Designing a minibinder for a Bacteroides TonB C-terminal domain

An arginine projects from a strand of the target, a TonB C-terminal domain-containing protein from Bacteroides, into a row of acidic side chains on the binder. The binder has 73 residues. Its second helix carries those acids, while its first lies across neighboring strands, a loop and a methionine-bearing helix of the target.

Target sequence: MDDNANVAETTLASSEDTGGKVEVKYIASTVEEEPEEQVIFEVVENMPEFPGGMSELMQYFSKNIKYPTIAQENGTQGRVIVQFVVNRDGSIVDPVVVRSIDPYLDREALRVIMAMPKWKPGMQRGKSVRVKFTVPVQFRLQ

Starting binder sequence: MSLMEKILERQKEMFEYYEEYKKEEEENGKEPISYAEFFDLIMDIGEEFQELGMEFDDKVLEKAVKIVKKLLQ

Co-folded model of the target and the binder:
């Protein structure tokens, strides 16, 4: 799994085995210097973690979610599921809604995810790595 | 500790269970649901167990995965 990050870059460099085109080999060579920074893991020895632990993530959501008025008035609730990448330095990038509820809840979920502080990065073989992480953002009406 | 917190702490196990389920489905010529849908189902079942007074732990997760697999048969 951890070596799959080169699939997209391999597509760019897909002719490595063909032995035909010098230009394609050039492209593959150019991509080599980025593999570790571009590699995104899904499972690692030490998964990334919100600063202070996942209990602090729950408190962060409790304090920072602002229930959109339109969604509240319509009685819309549920879990918006967001995937994002925790970079090697802990920064949060590339958030994507992978389970949508409605545009208002989705937008608020993305906002709170993007506003998070840096996380503790994932670790693999003693090195910090980029890890894709999945988080549900819960919207409940009382 | 909230249900979501307990599940997020087990995201490695969650993904491993999902990959096993996905492989089984593909071997049987079926199209697996997405990880997001799988995750959401586990959350739903976890909430039901919590209503019954059961704390979400490794054993409850294993049970929840079995229930999801049965629902998807």
């Amino acid at each position: 799994m951890d070596d799959n990050a080169n699939v997209a870059e391999t597509t760019l460099a897909s002719s490595e085995d063909t032995g035909g085109k010098v230009e394609v080999k050039y492209i593959a060579s150019t991509v080599e210097e980025e593999p570790e920074e571009q590699v995104i893991f899904e499972v690692v020895e030490n998964m990334p973690e919100f600063p202070g632990g996942m209990s602090e993530l729950m408190q962060y959501f409790s304090k920072n979610i602002k229930y959109p008025t339109i969604a509240q008035e319509n009685g819309t609730q549920g879990r918006v599921i967001v995937q994002f990448v925790v970079n090697r330095d802990g920064s949060i990038v590339d958030p994507v809604v992978v389970r949508s509820i409605d545009p208002y809840l989705d937008r608020e979920a993305l906002r709170v995810i993007m506003a998070m502080p840096k996380w503790k990065p994932g670790m693999q073989r003693g090195k910090s790595v980029r890890v894709k992480f999945t988080v549900p953002v819960q919207f409940r009406l009382q | 500790m909230s249900l979501m917190e307990k599940i997020l702490e087990r995201q490695k196990e969650m993904f491993e269970y999902y990959e096993e389920y996905k492989k089984e489905e593909e071997e049987n010529g079926k199209e697996p649901i997405s990880y997001a849908e799988f995750f959401d189902l586990i959350m739903d079942i976890g909430e039901e167990f919590q209503e019954l007074g059961m704390e979400f732990d490794d054993k409850v997760l294993e049970k929840a995965v079995k229930i999801v697999k049965k629902l998807l048969q």

All structures and binding effects here are computed predictions, not experimental measurements. Each trial mutates the incumbent, meaning the best design so far, and is compared with it. Mutations are carried forward only when their design becomes the incumbent.

Trial 1. What does E5D do in the binder's first helix?

Prediction: The design ranks worse. E5 lies against target M54, S55 and M58 and hydrogen-bonds to the S55 backbone. Aspartate keeps the charge but is one carbon shorter, and it loses both that bond and the M54 contact, which suggests that reach matters here.

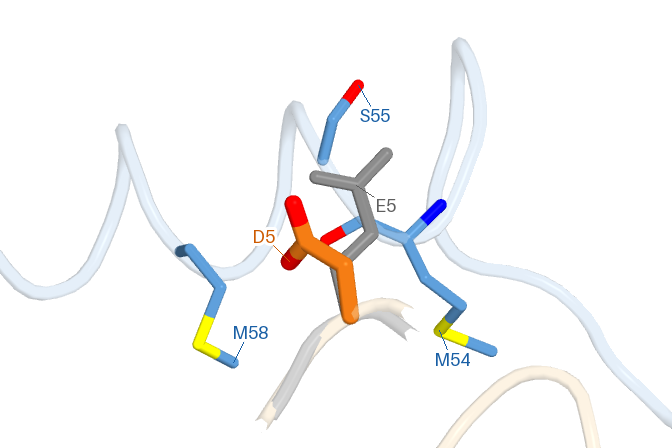
E5D beside target M54, S55 and M58, with the old side chain gray, the new one orange and the target's residues blue. Each close-up shows one of several predicted models, with close polar atoms joined by dashes; the text follows the consensus of the predictions, so the two can differ.

Trial 2. How does A36L fare in the second helix?

Prediction: The modelled interface deteriorates sharply. A36 rests against V98 on a target strand, and with leucine the binder can no longer be placed with confidence. A plausible reading is that the helix sits too close to this strand to admit the larger side chain.

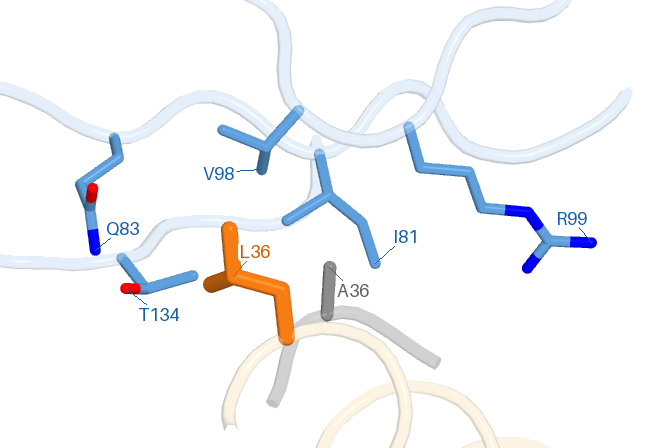
A36L with target I81, Q83, V98, R99 and T134.

Trial 3. What follows from L8W, E19L and D44I together?

Prediction: Predicted affinity is much lower. L8 touches target M54 and V135, and tryptophan adds L57, M58 and F133, but binder Q11 and Y35 lose their hold on target T134. E19L removes a like charge near target E42, while D44I gives up a salt bridge to target R79. The large ring may push the binder out of position, though the lost bridge could matter as much.

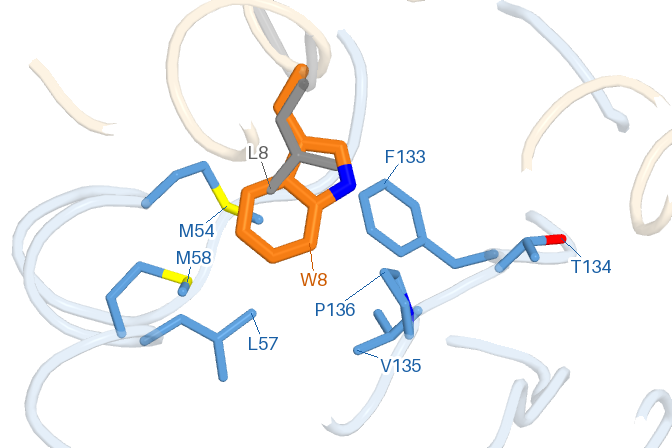
L8W among target M54, L57, M58, F133 and V135, with the old binder laid onto the new pose.

Trial 4. What happens with E5Q and E9I in the first helix?

Prediction: The ranking is essentially unchanged, and the incumbent stays. Q5 loses the hydrogen bond to target S55 but still lies against M54, S55 and M58, and I9 meets target M54 as E9 does. Set beside E5D, this suggests that length at position 5 counts for more than charge or that bond.

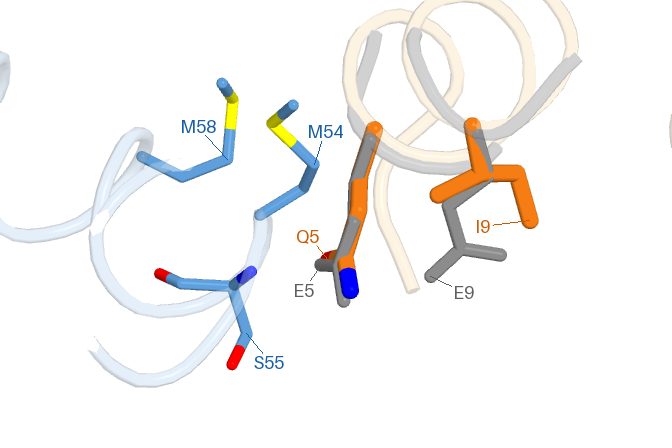
E5Q and E9I with target M54, S55 and M58.

Trial 5. What is the effect of E47Y in the second helix?

Prediction: Predicted affinity is about the same, so the mutation is not kept. Binder E47 forms salt bridges with target R79 and R140, whereas tyrosine only grazes R79 and Q138. New packing elsewhere may compensate: binder K12, E16 and M43 now reach target M47, V43 and P136, respectively.

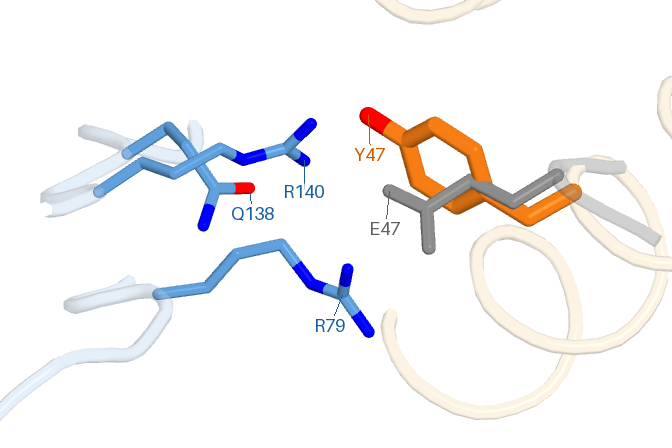
E47Y with target R79, Q138 and R140.

Trial 6. Where do R10K and M14I leave the design?

Prediction: It ranks better and becomes the incumbent. Neither of these first-helix positions touches the target consistently, before or after. Binder K12 gains target M47 and binder M43 gains target P136, but both contacts also appear in trial 5 without benefit, so the contacts do not explain this result.

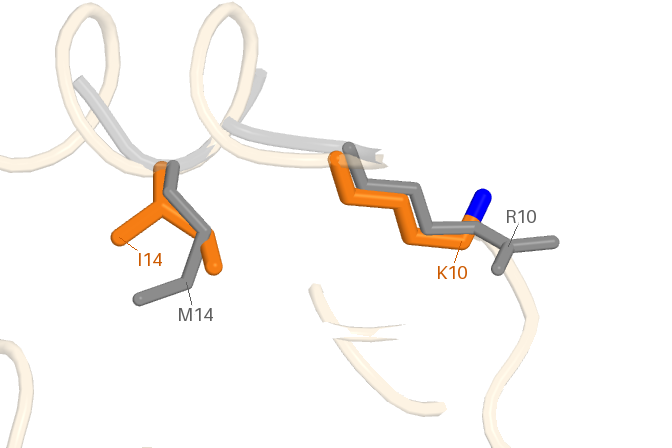
R10K and M14I, with no target residue close enough to be drawn.

Trial 7. How does the interface respond to F39L?

Prediction: The modelled interface improves, and L39 joins K10 and I14 in the incumbent. F39, on the second helix, touches target I81 and P136. Leucine keeps P136, while binder A36 picks up I81. A less bulky hydrophobic side chain may let the helix settle more comfortably on the strands.

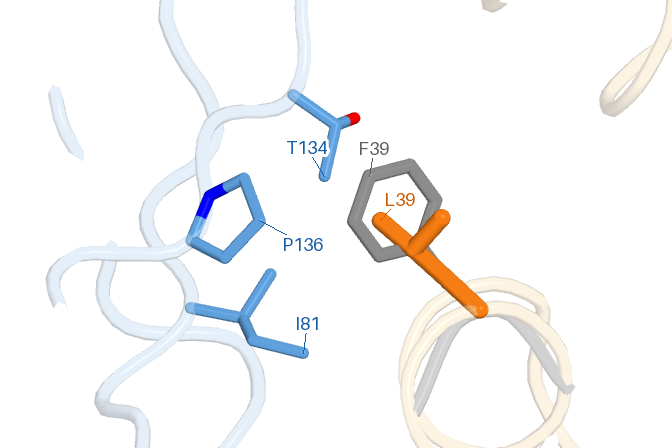
F39L with target I81, T134 and P136.

Trial 8. What do Q11L and K12R do in the first helix?

Prediction: This design is expected to be a weaker binder. The Q11 amide hydrogen-bonds to the backbone of target T134; leucine cannot, and retains only target F133. R12 keeps lysine's bond to the target V44 backbone and adds one to E45, but leaves V43. Losing T134 is a likely cost, although neither mutation is tested alone.

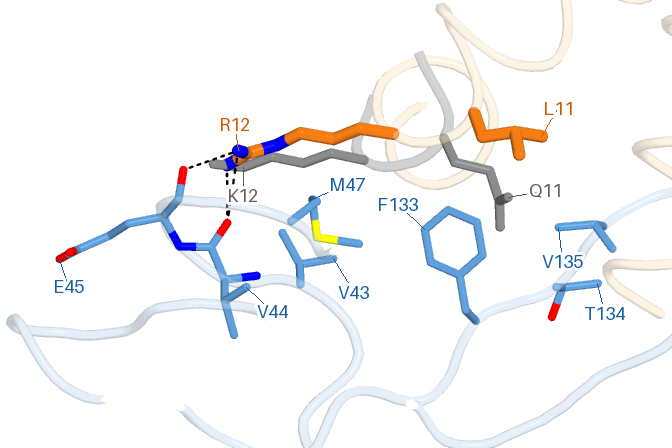
K12R and Q11L with target V43, V44, E45, M47, F133 and T134.

Trial 9. What comes of pairing E16Q with D40R?

Prediction: The pair ranks far worse. Binder position 16 only brushes target V43 with either side chain. D40, however, forms salt bridges with target R79 and R99, and arginine replaces them with a positive charge beside R99. That reversal is the probable cause.

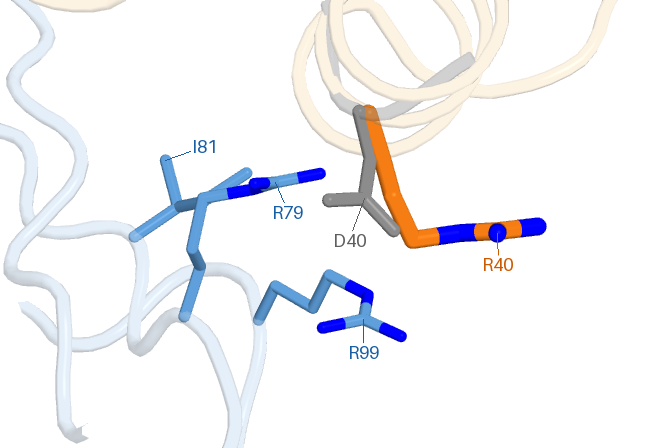
D40R with target R79, I81 and R99.

Trial 10. How do L8V and Q11W work together?

Prediction: Predicted affinity is far lower. V8 keeps target M54 but lets go of V135. W11 lies against target M47 and F133, without glutamine's packing and backbone bond at T134. As in trial 8, a larger nonpolar surface seems a poor substitute for that bond, though valine may contribute.

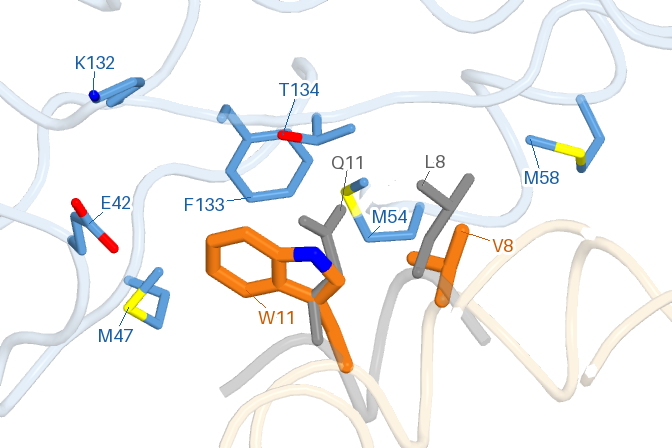
L8V and Q11W with target M47, M54, F133 and T134.

Trial 11. What results from F15R, Y17F and L39F?

Prediction: The modelled interface deteriorates. R15 keeps phenylalanine's contacts with target E42 and V43 and adds a salt bridge to E42, while binder position 17 stays off the interface. F39 touches target T134 as well as P136, but binder A36 loses target I81 and binder E47 its bridge to target R140. Undoing trial 7 plausibly accounts for some of the decline.

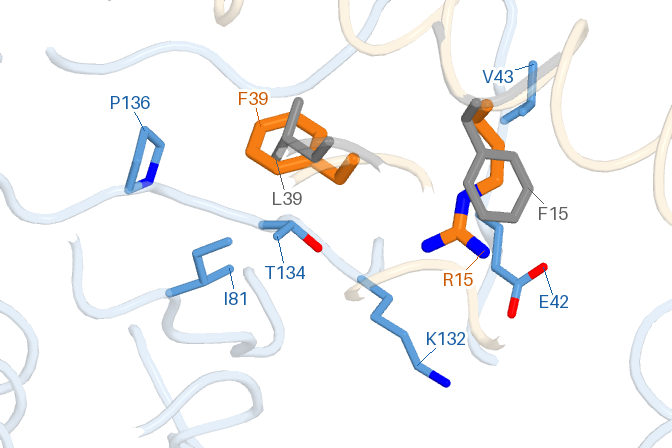
F15R and L39F with target E42, V43, I81, T134 and P136.

Trial 12. What if E5L, L39P and D40N are combined?

Prediction: The design ranks far worse. No reliable bound arrangement emerges, so new contacts cannot be read. In the incumbent, E5 meets target M54 and S55, L39 meets target P136, and D40 pairs with target R79 and R99. Proline tends to break helices and asparagine lacks the charge for salt bridges, so either could be responsible.

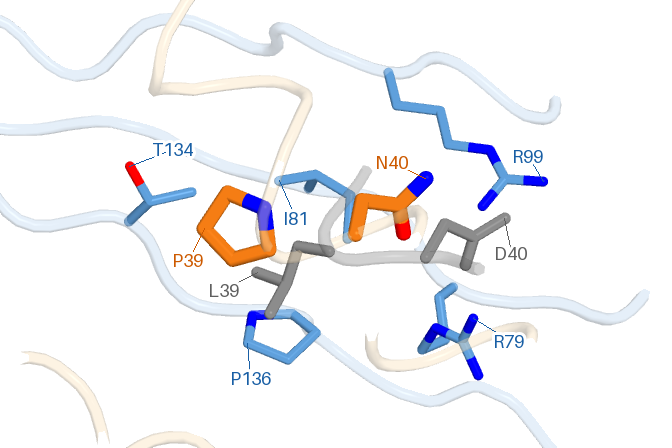
D40N and L39P with target R79, I81, R99, T134 and P136.

Trial 13. How does the design fare with L8V, Y35W and L39M?

Prediction: It is expected to be a stronger binder, and all three mutations enter the incumbent. V8 keeps target M54 and trades V135 for F133 and P136. W35 lies on target T134 as tyrosine does, and adds a hydrogen bond to it. Flexible M39 shifts from target P136 to I81 and T134. The credit cannot be divided, but valine's presence here points to Q11W as the likelier problem in trial 10.

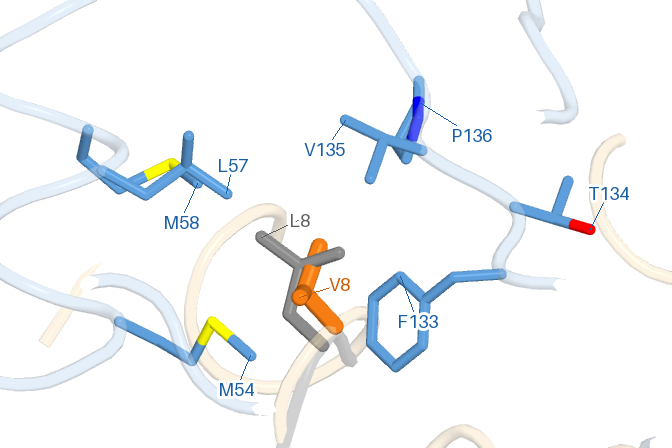
L8V with target M54, F133, V135 and P136.

Trial 14. What changes with V8N and E9R?

Prediction: Predicted affinity is lower. N8 holds on to target M54 but loses F133 and P136, and binder M43 slips off target I81. R9 touches target M54 just as glutamate does. The likeliest explanation is that a polar amide suits this hydrophobic patch poorly.

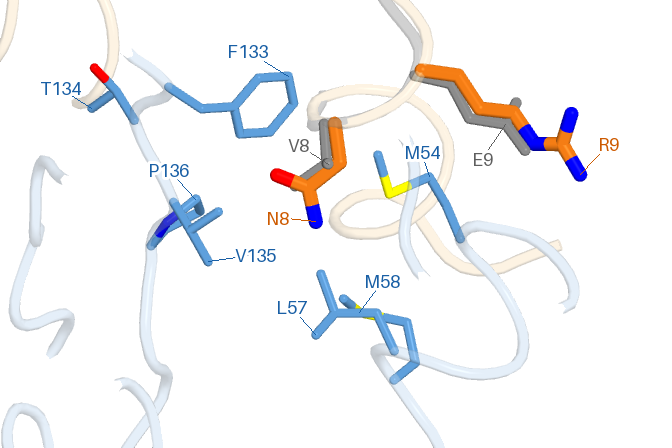
V8N and E9R with target M54, M58, F133 and P136.

Trial 15. What does D40T do by itself?

Prediction: A much weaker binder is expected. Threonine still leans on target R99, but the salt bridges to R79 and R99, the backbone hydrogen bond with R79 and the I81 contact all vanish. Binder M39 also loses target I81. This single mutation is the clearest evidence that the arginines favor a carboxylate here.

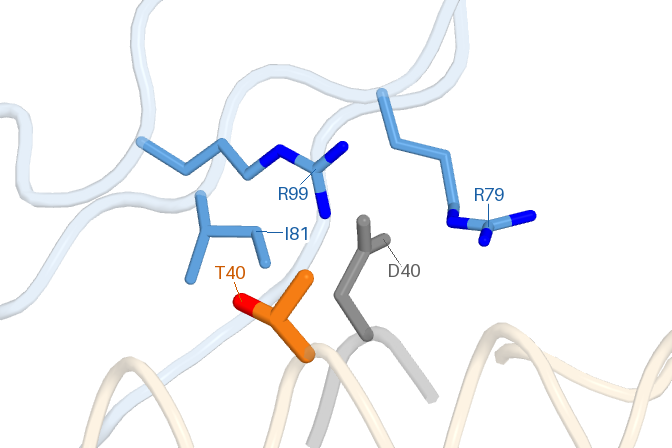
D40T with target R79, I81 and R99.

Trial 16. How does K12M affect the design?

Prediction: It ranks far worse. K12 lies along target V43 and M47 and hydrogen-bonds to the V44 backbone; with methionine, the binder's placement becomes uncertain. Methionine offers similar length but no amino group, so lysine's charged, bond-donating tip probably helps secure this loop.

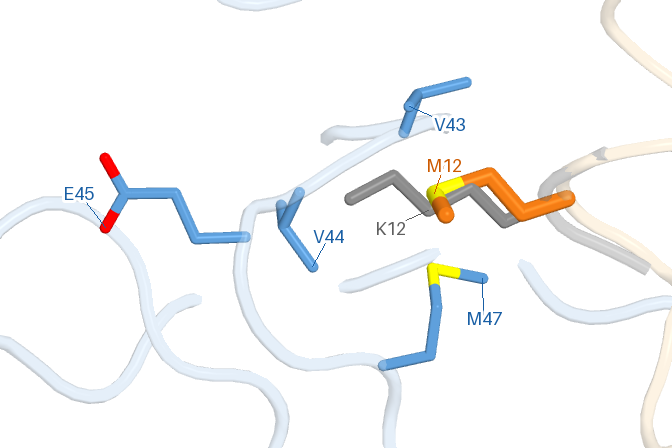
K12M with target V43, V44, E45 and M47.

Trial 17. What is the outcome of F15H, M43V and D44H?

Prediction: The modelled interface deteriorates markedly. H15 preserves the contacts with target E42 and V43 and adds a hydrogen bond to E42. At binder position 43, the shorter valine keeps target R79 but loses I81 and P136. H44 turns the salt bridge with target R79 into a hydrogen bond. The new bonds apparently cannot repay the lost packing and charge.

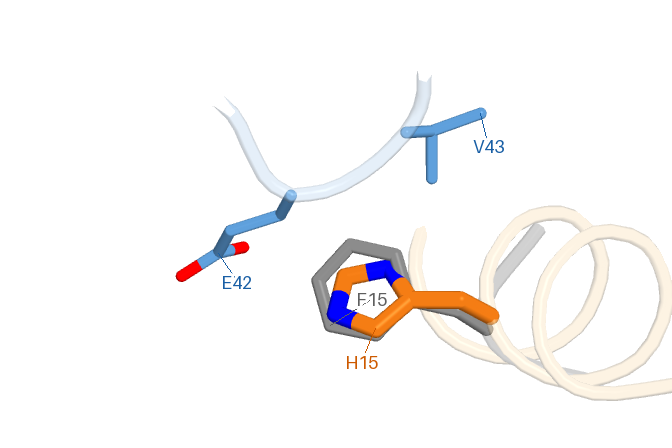
F15H with target E42 and V43.

Trial 18. What happens when E5L, Q11F and M39N come together?

Prediction: Predicted affinity is much lower, and the complex has no dependable structure. The mutations replace E5 on the target's helix, remove the Q11 amide that bonds to target T134, and put a polar group where M39 meets target I81 and T134. Any of these might contribute.

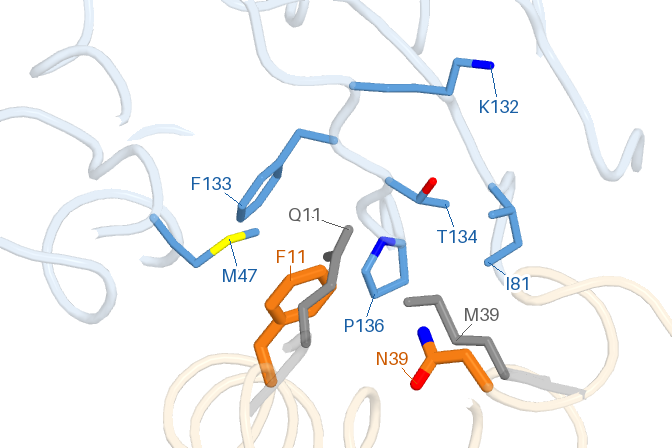
Q11F and M39N with target I81, F133, T134 and P136.

Trial 19. What do A36I and D44Q do in the second helix?

Prediction: The design ranks worse. I36 still touches target V98, but Q44 only skims target R79, in place of a salt bridge. Binder W35 loses its packing on target T134, and binder D40 its backbone bond with target R79. Extra bulk at 36 may lift the helix, in line with A36L, though the lost charge may also matter.

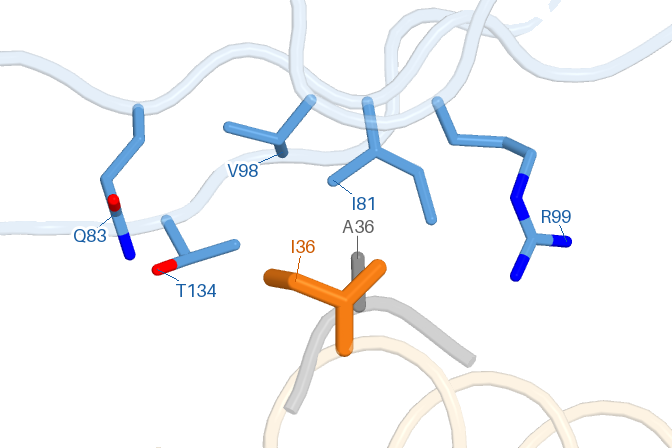
A36I with target I81, Q83, V98, R99 and T134.

The best design overall is that of trial 13. It differs from the start by L8V, R10K, M14I, Y35W and F39M, ranks far better than the start, and has a confidently predicted interface.

Final binder sequence: MSLMEKIVEKQKEIFEYYEEYKKEEEENGKEPISWAEFMDLIMDIGEEFQELGMEFDDKVLEKAVKIVKKLLQ

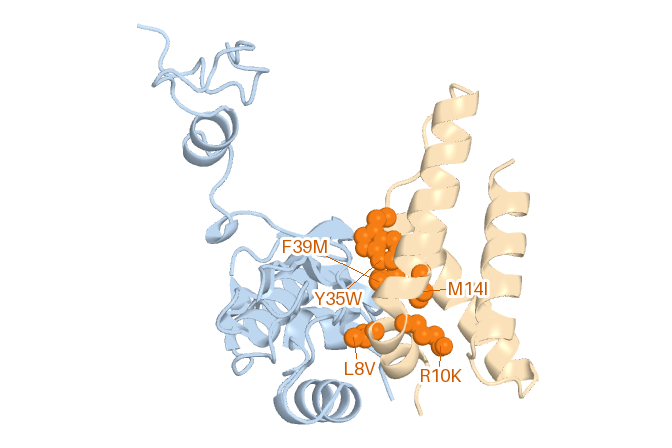
The whole final complex, with the target pale blue, the binder pale orange and side chains that differ from the start as orange spheres.

What, then, does this target want from a binder? On the second helix, the predictions favor acids facing the target's arginines, above all D40 against R79 and R99. Binder D44 also looks worth keeping, although it is never changed alone, while E47 tolerates tyrosine. Beside the acids, they favor a small A36 against target V98, an aromatic residue at 35 on target T134, leucine or methionine at 39, and methionine at 43 over target I81 and P136.

On the first helix, the predictions favor side chains that hydrogen-bond to the target's backbone: Q11 to T134 and K12 to V44. These go with a modest hydrophobic residue at 8 and a glutamate or glutamine at 5, long enough to reach target M54. Binder K10 and I14 help as a pair, for reasons the contacts leave open. The lower-ranked designs argue against bulk at 36, a neutral or positive residue at 40 and nonpolar replacements at 11 or 12. Less directly, they also argue against tryptophan or asparagine at 8 and proline or asparagine at 39.